# Substitutions in an antibody Fv against UPF0102 protein EPN94_02180

The surface covered by this antibody lay on UPF0102 protein EPN94_02180, from Nitrospirota. It consisted mainly of a loop presenting a proline and an isoleucine, and one face of a helix bearing a leucine and a phenylalanine among polar residues. All structures and changes in binding described here were computed, and none was tested by experiment.

Target sequence: MRRMKLIGSKGEDLAAEFLKKKGYKIISRNYKTPIGEVDIIAEDKDTIVFVEVKTRSNNSFGYPFEAVGSRKQHKLKNLALFYMKQRKKDLAVRFDVLSIHISEDKKEIEHIMDAFEV

Starting heavy and light variable domains: VH: QVQLVQSGAEVKKPGASVKVSCKASGYNFDLNLVNWVRQAPGQGLEWMGWILPFLGITNYAQKVQGRVTMTADTSTSTAYMDLRSLRSDDTAVYYCARFNFANDGGYEQKIDVWGQGTTVTVSS VL: DIVMTQTPLSLSVTPGQPASISCKSSQSLLDTNGDSDLYWYLQKPGQPPQLLIYEASKRASGVPDRFSGSGSGTDFTLKISRVEAEDVGIYYCMQSFKEPYTFGQGTKVEIK

Here is the predicted structure of the unmutated complex.
């Protein structure tokens, strides 16, 4: 059974297009289960990539790399373990963050690959 | 085919604990949640929490947080609910129920199969 | 907690006649995929609950087509087009949108 995506955020749409341009295959968006959720699941060659999307919409001094706290990281790791078990394969897995920073005169996308360890 | 078979009735005194078992068969026990739901005499249904057997992840209703422990033994496909510090208002039928969400895609998630229930009576 | 309110709490129905049960939630059950995380169960006398409807309108396997669910968001209805003797019991709605999962009070359906 395939999960259907009905609603995506503007930032998630930008993230999906960015990943597609990088040659990733989008597997799922807004993947939710009782044990966790992730914005995008993608495939980069033989690697399953769990992607969190963070959007910031003003000039700020903060850095976007602080996008995913330890509790969310733990949930994402559990979700990946569940995903791998469900597929009955020992898949290569990676966790990425896409930070989309919108200012008055530009939009910047920062792709933080392998943002945290499994 | 899919079955959840629970342990037998229990009579307990206030302050004691009870451990109810729920043996699963006919499906992938490891990847599907086991919910626990209770029903006091003449009353409606009250959700107590769930466990994911594969990872041992639990989520408890706030009302029973601190008094309940849910565990699972994947080698025997058996889930357990341990309720401590029993009170007379814990008198109920306790059900286990499968949350079926472990399939490719996970699109049709539902609590579909229930155990037969375990009556727990707490009286002094 | 999401409060689930069922009406009526009791129905007495002539065999072969329709029955309708309402369930209202205190907040929307609509998820980001457009599904409503609402269930209908029947608990026959002396039995555990059995699933009739999931995602507000989808019949579970083996459930007769005289049972239908409708509604979205906060307002839901279970309809039985022709009540039969085997349909006697207590009907519950339940939501799994947000923990704790919560049930309506139940609607007792009897044959008169």
């Amino acid at each position: 059974m395939r999960r259907m995506k009905l609603i995506g955020s503007k930032g998630e749409d930008l993230a999906a297009e960015f990943l597609k341009k990088k040659g990733y295959k989008i597997i799922s968006r807004n993947y939710k289960t009782p044990i966790g959720e992730v914005d995008i699941i993608a495939e980069d060659k033989d690697t399953i990539v769990f992607v969190e999307v963070k959007t910031r919409s003003n000039n700020s001094f903060g850095y976007p790399f602080e996008a995913v706290g330890s509790r969310k990281q733990h949930k994402l790791k559990n979700l990946a373990l569940f995903y791998m078990k469900q597929r009955k394969k020992d898949l290569a897995v990676r966790f990425d963050v896409l930070s989309i920073h919108i200012s008055e005169d530009k939009k910047e996308i920062e792709h933080i690959m392998d943002a945290f360890e499994v | 085919q899919v079955q959840l078979v629970q342990s037998g009735a229990e009579v307990k005194k206030p302050g004691a604990s009870v451990k109810v078992s729920c043996k699963a068969s006919g499906y992938n026990f490891d990847l599907n949640l086991v919910n626990w739901v209770r029903q006091a005499p003449g009353q409606g249904l009250e959700w107590m929490g769930w466990i994911l057997p594969f990872l041992g992840i639990t989520n408890y209703a706030q009302k029973v947080q601190g008094r309940v422990t849910m565990t699972a033994d994947t080698s025997t496909s058996t889930a357990y609910m341990d309720l401590r510090s029993l009170r007379s208002d814990d008198t109920a039928v306790y059900y286990c129920a499968r949350f079926n969400f472990a399939n490719d895609g996970g699109y049709e998630q539902k609590i579909d199969v229930w155990g037969q229930g375990t009556t727990v009576t707490v009286s002094s | 907690d999401i409060v689930m309110t069922q009406t009526p709490l009791s129905l007495s129905v002539t065999p072969g006649q329709p029955a309708s049960i309402s369930c209202k939630s205190s907040q929307s059950l609509l998820d980001t995929n457009g599904d409503s995380d609402l269930y209908w169960y029947l608990q026959k006398p002396g039995q555990p609950p059995q699933l009739l409807i999931y995602e507000a309108s989808k019949r579970a396997s083996g459930v007769p087509d005289r049972f239908s669910g409708s509604g979205s968001g906060t307002d839901f209805t279970l309809k039985i087009s022709r009540v039969e003797a085997e349909d006697v019991g207590i009907y519950y709605c339940m939501q799994s949108f947000k923990e704790p999962y919560t049930f309506g009070q139940g609607t007792k359906v009897e044959i008169k």

Numbering runs sequentially along each chain. In the starting model, heavy L33, W50, F99 and F101 surrounded P34 of the target loop, with heavy W50 and L52 against target I35. Heavy L31, L52, F54, L55, I57 and F101 covered the target helix at N78, L81, F82, K85 and Q86. Each trial altered the parent sequence, meaning the best design so far, and its substitutions were carried forward only if the prediction improved.

1. The first trial made heavy F54L/L55F, exchanging neighbors in CDR-H2. Heavy F54 had rested against target L81 and K85, and heavy L55 against target N78 and L81. The predicted result was a far worse binder. The antibody could no longer be placed reliably on the target, so no new contacts could be read. Since the composition was unchanged, the placement of the ring and the branched side chain probably mattered, though neither substitution could be blamed alone.

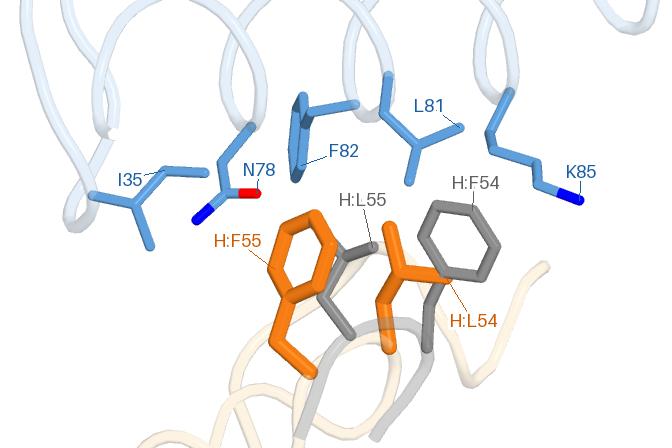
Heavy F54L/L55F, with old side chains in gray, new ones in orange, and target I35, N78, L81, F82 and K85 in blue. In every panel, a dashed line is a polar contact in that particular model; a bond that most other predictions lack is treated as absent in the text.

2. Heavy N28D put an acid at a CDR-H1 position that had no consistent contact with the target. Predicted affinity held about level. The aspartate also stayed clear of the target, which probably explained the tolerance. Elsewhere, the backbone of heavy A102 gained a hydrogen bond to target Q86, without evident benefit.

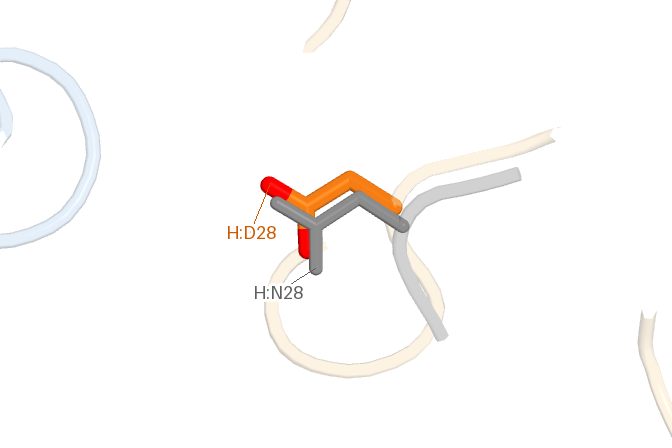
Heavy N28D, with no target residue near enough to be drawn.

3. Heavy F54W/G105T/Y107I enlarged the ring lying on target L81 and K85 and changed two CDR-H3 residues. Heavy G105 had grazed target M1 and R3, and heavy Y107 had leaned on that arginine. Against the parent sequence, the combination was predicted to leave binding essentially unchanged. In a shifted pose, the tryptophan kept both helix contacts, while heavy T105 and I107 had no lasting partners. Heavy L55 left target N78, heavy A102 met target Q86, and light N33 hydrogen-bonded to the backbone of target N30. The gains and losses may have balanced.

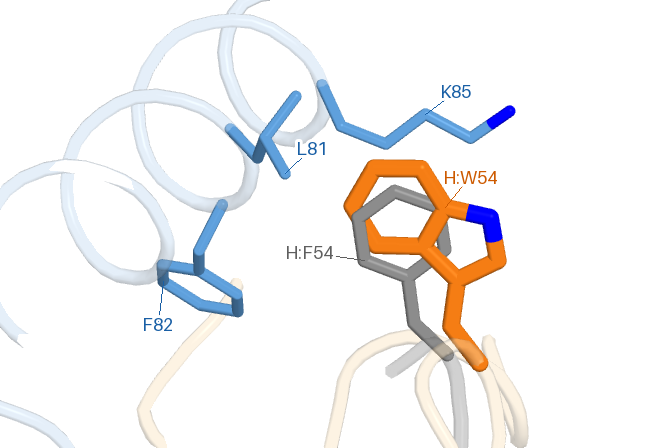
Heavy F54W beside target L81, F82 and K85.

4. Light N33T replaced a CDR-L1 residue that had only brushed target R3, K5, L6 and N30. Introduced into the parent sequence, it roughly preserved modeled binding. The threonine settled against target R3, but this peripheral contact apparently added little.

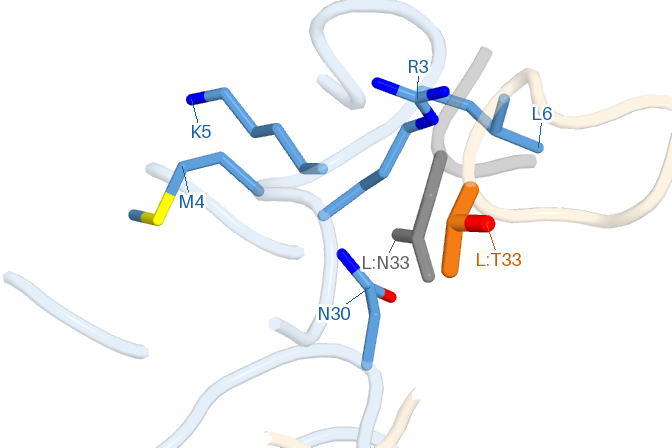
Light N33T with target R3, M4, K5, L6 and N30.

5. Heavy D104S, at a position without a regular target partner, was paired with light N33D, at the same loosely engaged edge as before. The prediction was a neutral change. The pose moved, leaving the serine free and the aspartate just reaching target N30, and the backbone of heavy A102 again bonded to target Q86. Neither new side chain was much engaged, which may be why relocating a negative charge had so little effect.

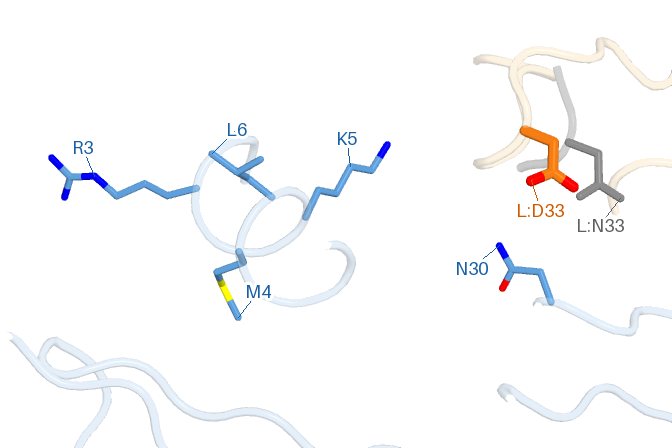
Light N33D with target R3, M4, K5, L6 and N30.

6. Heavy L55K placed a charge where leucine had lain against target N78 and L81. As a result, predicted affinity decreased. No dependable pose emerged, so contacts could not supply the reason. Plausibly, lysine fitted the nonpolar surface of target L81 poorly and was unwelcome near the positive charge of target K85.

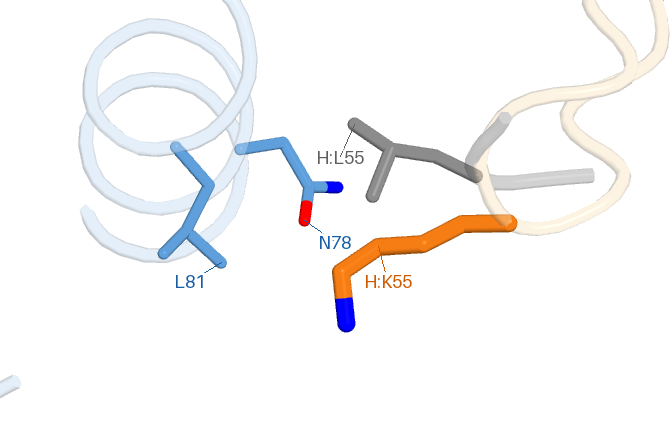
Heavy L55K beside target N78 and L81.

7. Heavy G106D added a side chain at a CDR-H3 position that had made no persistent contact. Compared with the parent sequence, the variant was expected to bind about equally well. The aspartate found no partner either, suggesting that the loop could accommodate it but had no use for its charge there.

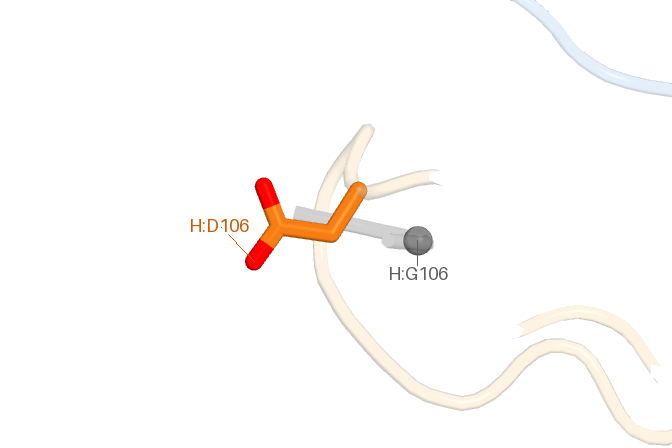
Heavy G106D, with the old binder superimposed on the new pose and no target residue close enough to appear.

8. This trial combined heavy I57L with light T32S. Heavy I57 had contacted target N78, while light T32 had skimmed target L6 and N30. Built into the parent sequence, the pair tightened predicted binding, and both were carried forward. Heavy L57 reached target I35 as well as N78, whereas light S32 only grazed target E37. Heavy F54 also gained contact with target F82, and light D31 with target K32. Leucine branches farther from the backbone than isoleucine and may have bridged the target loop and helix better, although its contribution was not isolated.

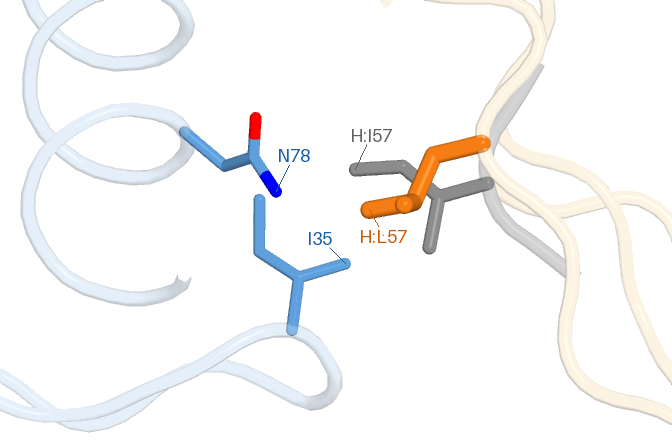
Heavy I57L with target I35 and N78.

9. Heavy F54W was next paired with light D31N. Heavy F54 had covered target L81, F82 and K85, and light D31 had lain against target K32 in a salt bridge. The modeled outcome was a far worse binder, with no trustworthy pose. Asparagine cannot keep an ion pair, and the tryptophan had been tolerated in trial 3, so loss of the charge was a reasonable suspect. However, the larger ring might also have fitted this parent sequence less well.

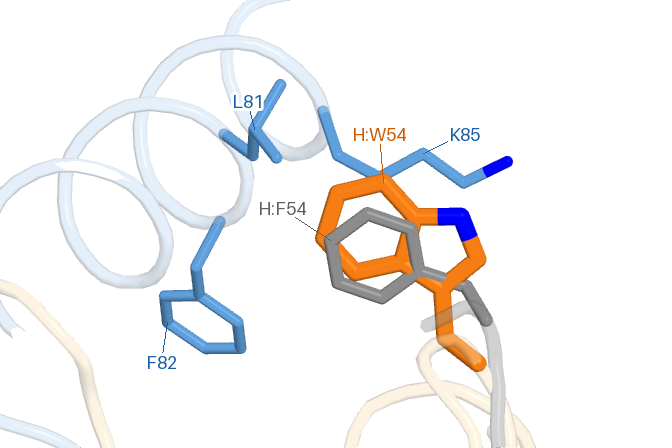
Heavy F54W shown with target L81, F82 and K85.

10. Heavy D30E lengthened an acidic CDR-H1 side chain that had scarcely reached target K85. With this single substitution, predicted affinity increased, and the variant became the parent sequence. The glutamate formed a salt bridge with target K85, while heavy F54 lost contact with target F82. One extra methylene group probably brought the same charge within pairing distance.

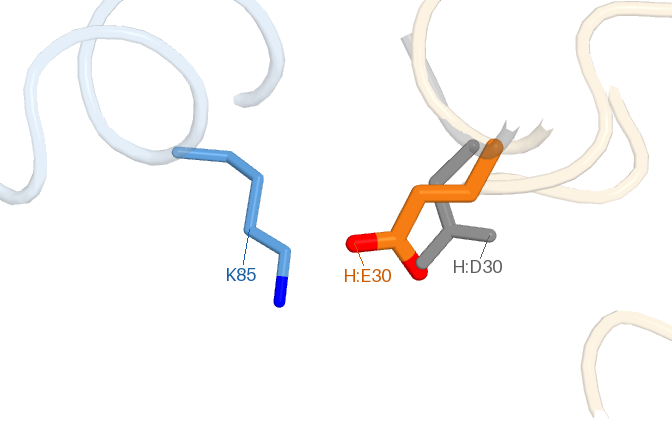
Heavy D30E beside target K85.

11. Heavy A102G/Q109Y changed two CDR-H3 residues. Heavy A102 had touched target F82 and bonded through its backbone to target Q86, and heavy Q109 had hydrogen-bonded to the backbone of target K32. Against the parent sequence, the pair was predicted to give a poorer binder. The tyrosine kept the hydrogen bond and added contact with target P34, but the glycine retained neither of the alanine's interactions. A missing methyl group and a looser backbone offered a likely, though unisolated, explanation.

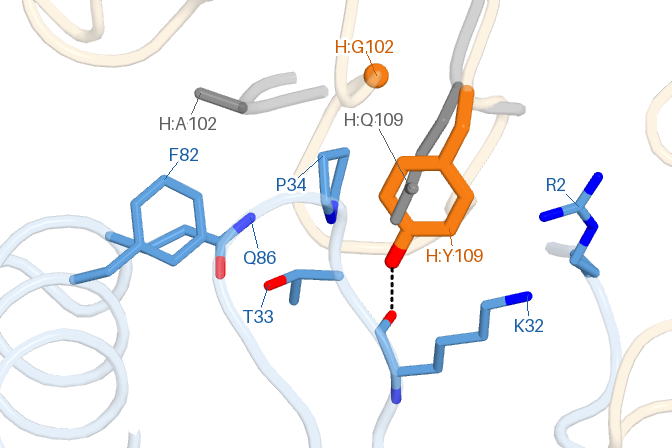
Heavy A102G/Q109Y with target R2, K32, T33, P34, F82 and Q86.

12. Heavy Q109E turned the amide bonded to the backbone of target K32 into a carboxylate of similar size. In the model, this loosened binding greatly. The glutamate lay against target P34 without the hydrogen bond, and heavy A102 parted from target F82. Unlike glutamine or tyrosine, a charged glutamate side chain cannot donate a hydrogen bond, and holding that charge against a nonpolar ring was probably costly too.

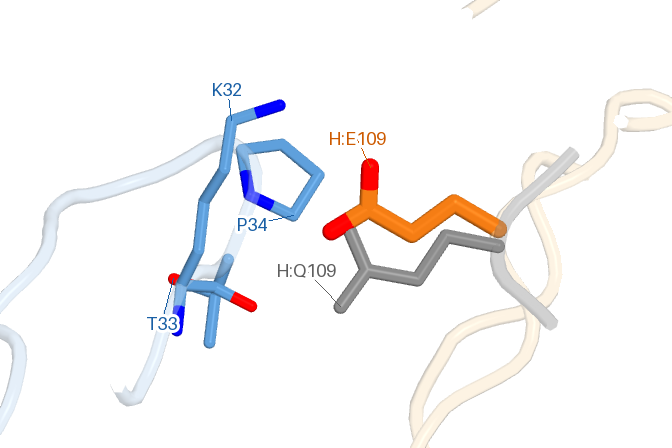
Heavy Q109E beside target K32, T33 and P34.

13. Heavy K110Y replaced a CDR-H3 lysine that had no sustained contact with the target. The prediction was a worse binder. The tyrosine made none either, yet light D31 lost its packing and salt bridge with target K32, and heavy L52 took over from heavy A102 on target F82. Local contacts did not explain the result, so the effect may have passed through the shape of the loop.

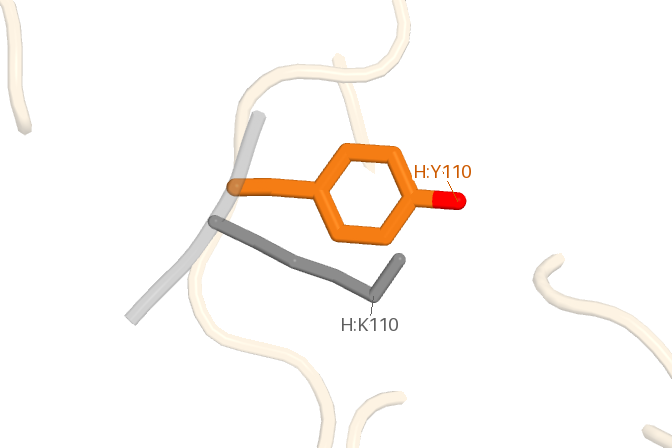
Heavy K110Y, with no target residue within drawing distance.

14. Heavy F99D was combined with light N33L. Heavy F99 had rested on target P34, and light N33 had lightly touched target N30 and K32. As a result of the pair, computed affinity fell. The pose shifted, with the aspartate off the target and the leucine merely brushing target K5, N30 and K32. Heavy Q109 lost its hydrogen bond to target K32, light D31 its packing there, and heavy A102 its contact with target F82. Heavy L52 and F54 reached target F82 and heavy N103 bonded to target Q86, evidently without compensating. Removing a ring from the target proline was a plausible cause, but was not tested alone.

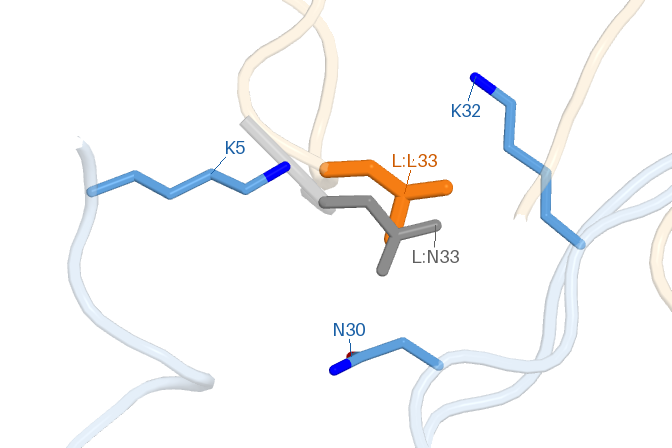
Light N33L with target K5, N30 and K32.

15. Heavy F54G/Q109E was made together with light D37Y. Heavy F54 had covered target L81 and K85, heavy Q109 had bonded to the backbone of target K32, and light D37 had formed a salt bridge with that lysine. Relative to the parent sequence, the variant was predicted to be a far poorer binder. In an altered pose, the glycine hardly reached target K85, and the other two new residues were disengaged. Heavy L52 and L55 replaced heavy A102 on target F82, heavy L55 left target N78, and heavy Y107 packed against target K32 in place of light D31. Heavy Q109E had been damaging alone, so the cost of the other substitutions remained uncertain.

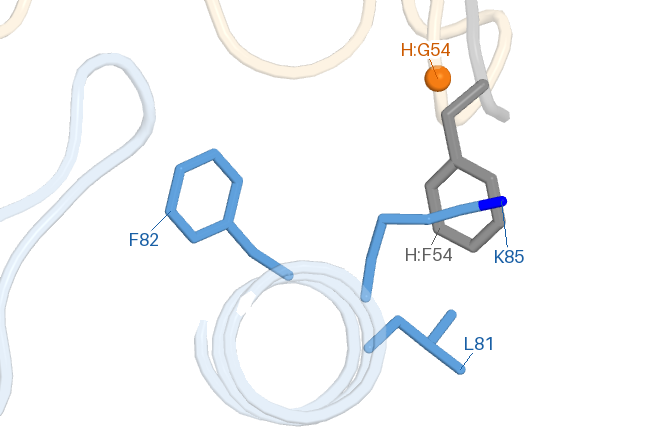
Heavy F54G beside target L81, F82 and K85.

16. Heavy A102Q/D104E was made together with light D37Y. Heavy A102 had engaged target F82 and Q86, heavy D104 had lacked a stable partner, and light D37 had paired with target K32. Engineered into the parent sequence, these substitutions tightened predicted binding, and all were kept. The pose shifted and heavy E104 formed a salt bridge with target R87, while heavy Q102 was disengaged and light Y37 only grazed target K32. Heavy E30 packed against target K85, and heavy L52 and F54 against target F82. Heavy L57 left target N78, heavy F101 left target T33, and heavy Q109 lost its hydrogen bond. The new ion pair and helix packing may have outweighed these losses, though no single substitution could be credited.

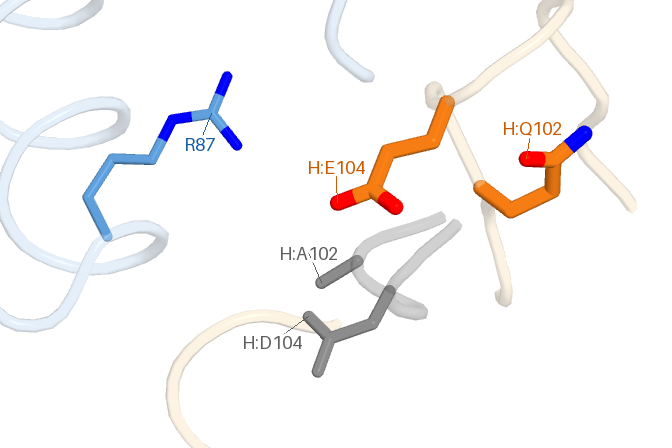
Heavy A102Q/D104E near target R87, with the old binder superimposed on the new pose.

The best design came from trial 16 and carried heavy D30E/I57L/A102Q/D104E and light T32S/D37Y. It was predicted to bind far better than the starting antibody, and its interface was modeled with confidence.

Final sequences: VH: QVQLVQSGAEVKKPGASVKVSCKASGYNFELNLVNWVRQAPGQGLEWMGWILPFLGLTNYAQKVQGRVTMTADTSTSTAYMDLRSLRSDDTAVYYCARFNFQNEGGYEQKIDVWGQGTTVTVSS VL: DIVMTQTPLSLSVTPGQPASISCKSSQSLLDSNGDSYLYWYLQKPGQPPQLLIYEASKRASGVPDRFSGSGSGTDFTLKISRVEAEDVGIYYCMQSFKEPYTFGQGTKVEIK

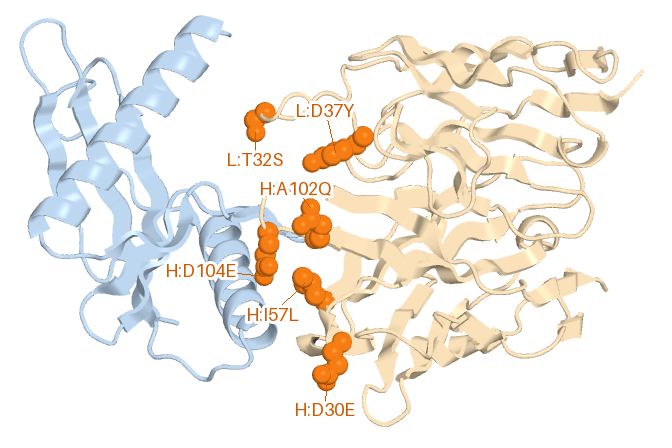
The whole final complex, with the target in pale blue, the binder in pale orange, and side chains that differ from the start as orange spheres.

For this target, the predictions favored a nonpolar center spanning loop and helix. Heavy L33, F99 and F101 enclosed target P34, and heavy W50, L52 and L57 covered target I35. Leucines and phenylalanines at heavy 31, 52, 54, 55 and 101 lay over target L81 and F82.

Around this center, the models favored acids able to reach the target's basic residues: heavy E30 for target K85, heavy E104 for target R87, and light D31 for target K32. The evidence was cleanest at heavy 30, where glutamate alone improved on aspartate. Neutral polar groups suited the backbone of target K32, which was bonded first by heavy Q109 and finally by heavy N103, with heavy Y107 packed against target K32 and T33.

The predictions argued against lysine at heavy 55, glutamate at heavy 109 and tyrosine at heavy 110. Less directly, because the substitutions came in combinations, they also argued against removing the rings at heavy 54 and 99 or the negative charge at light 31.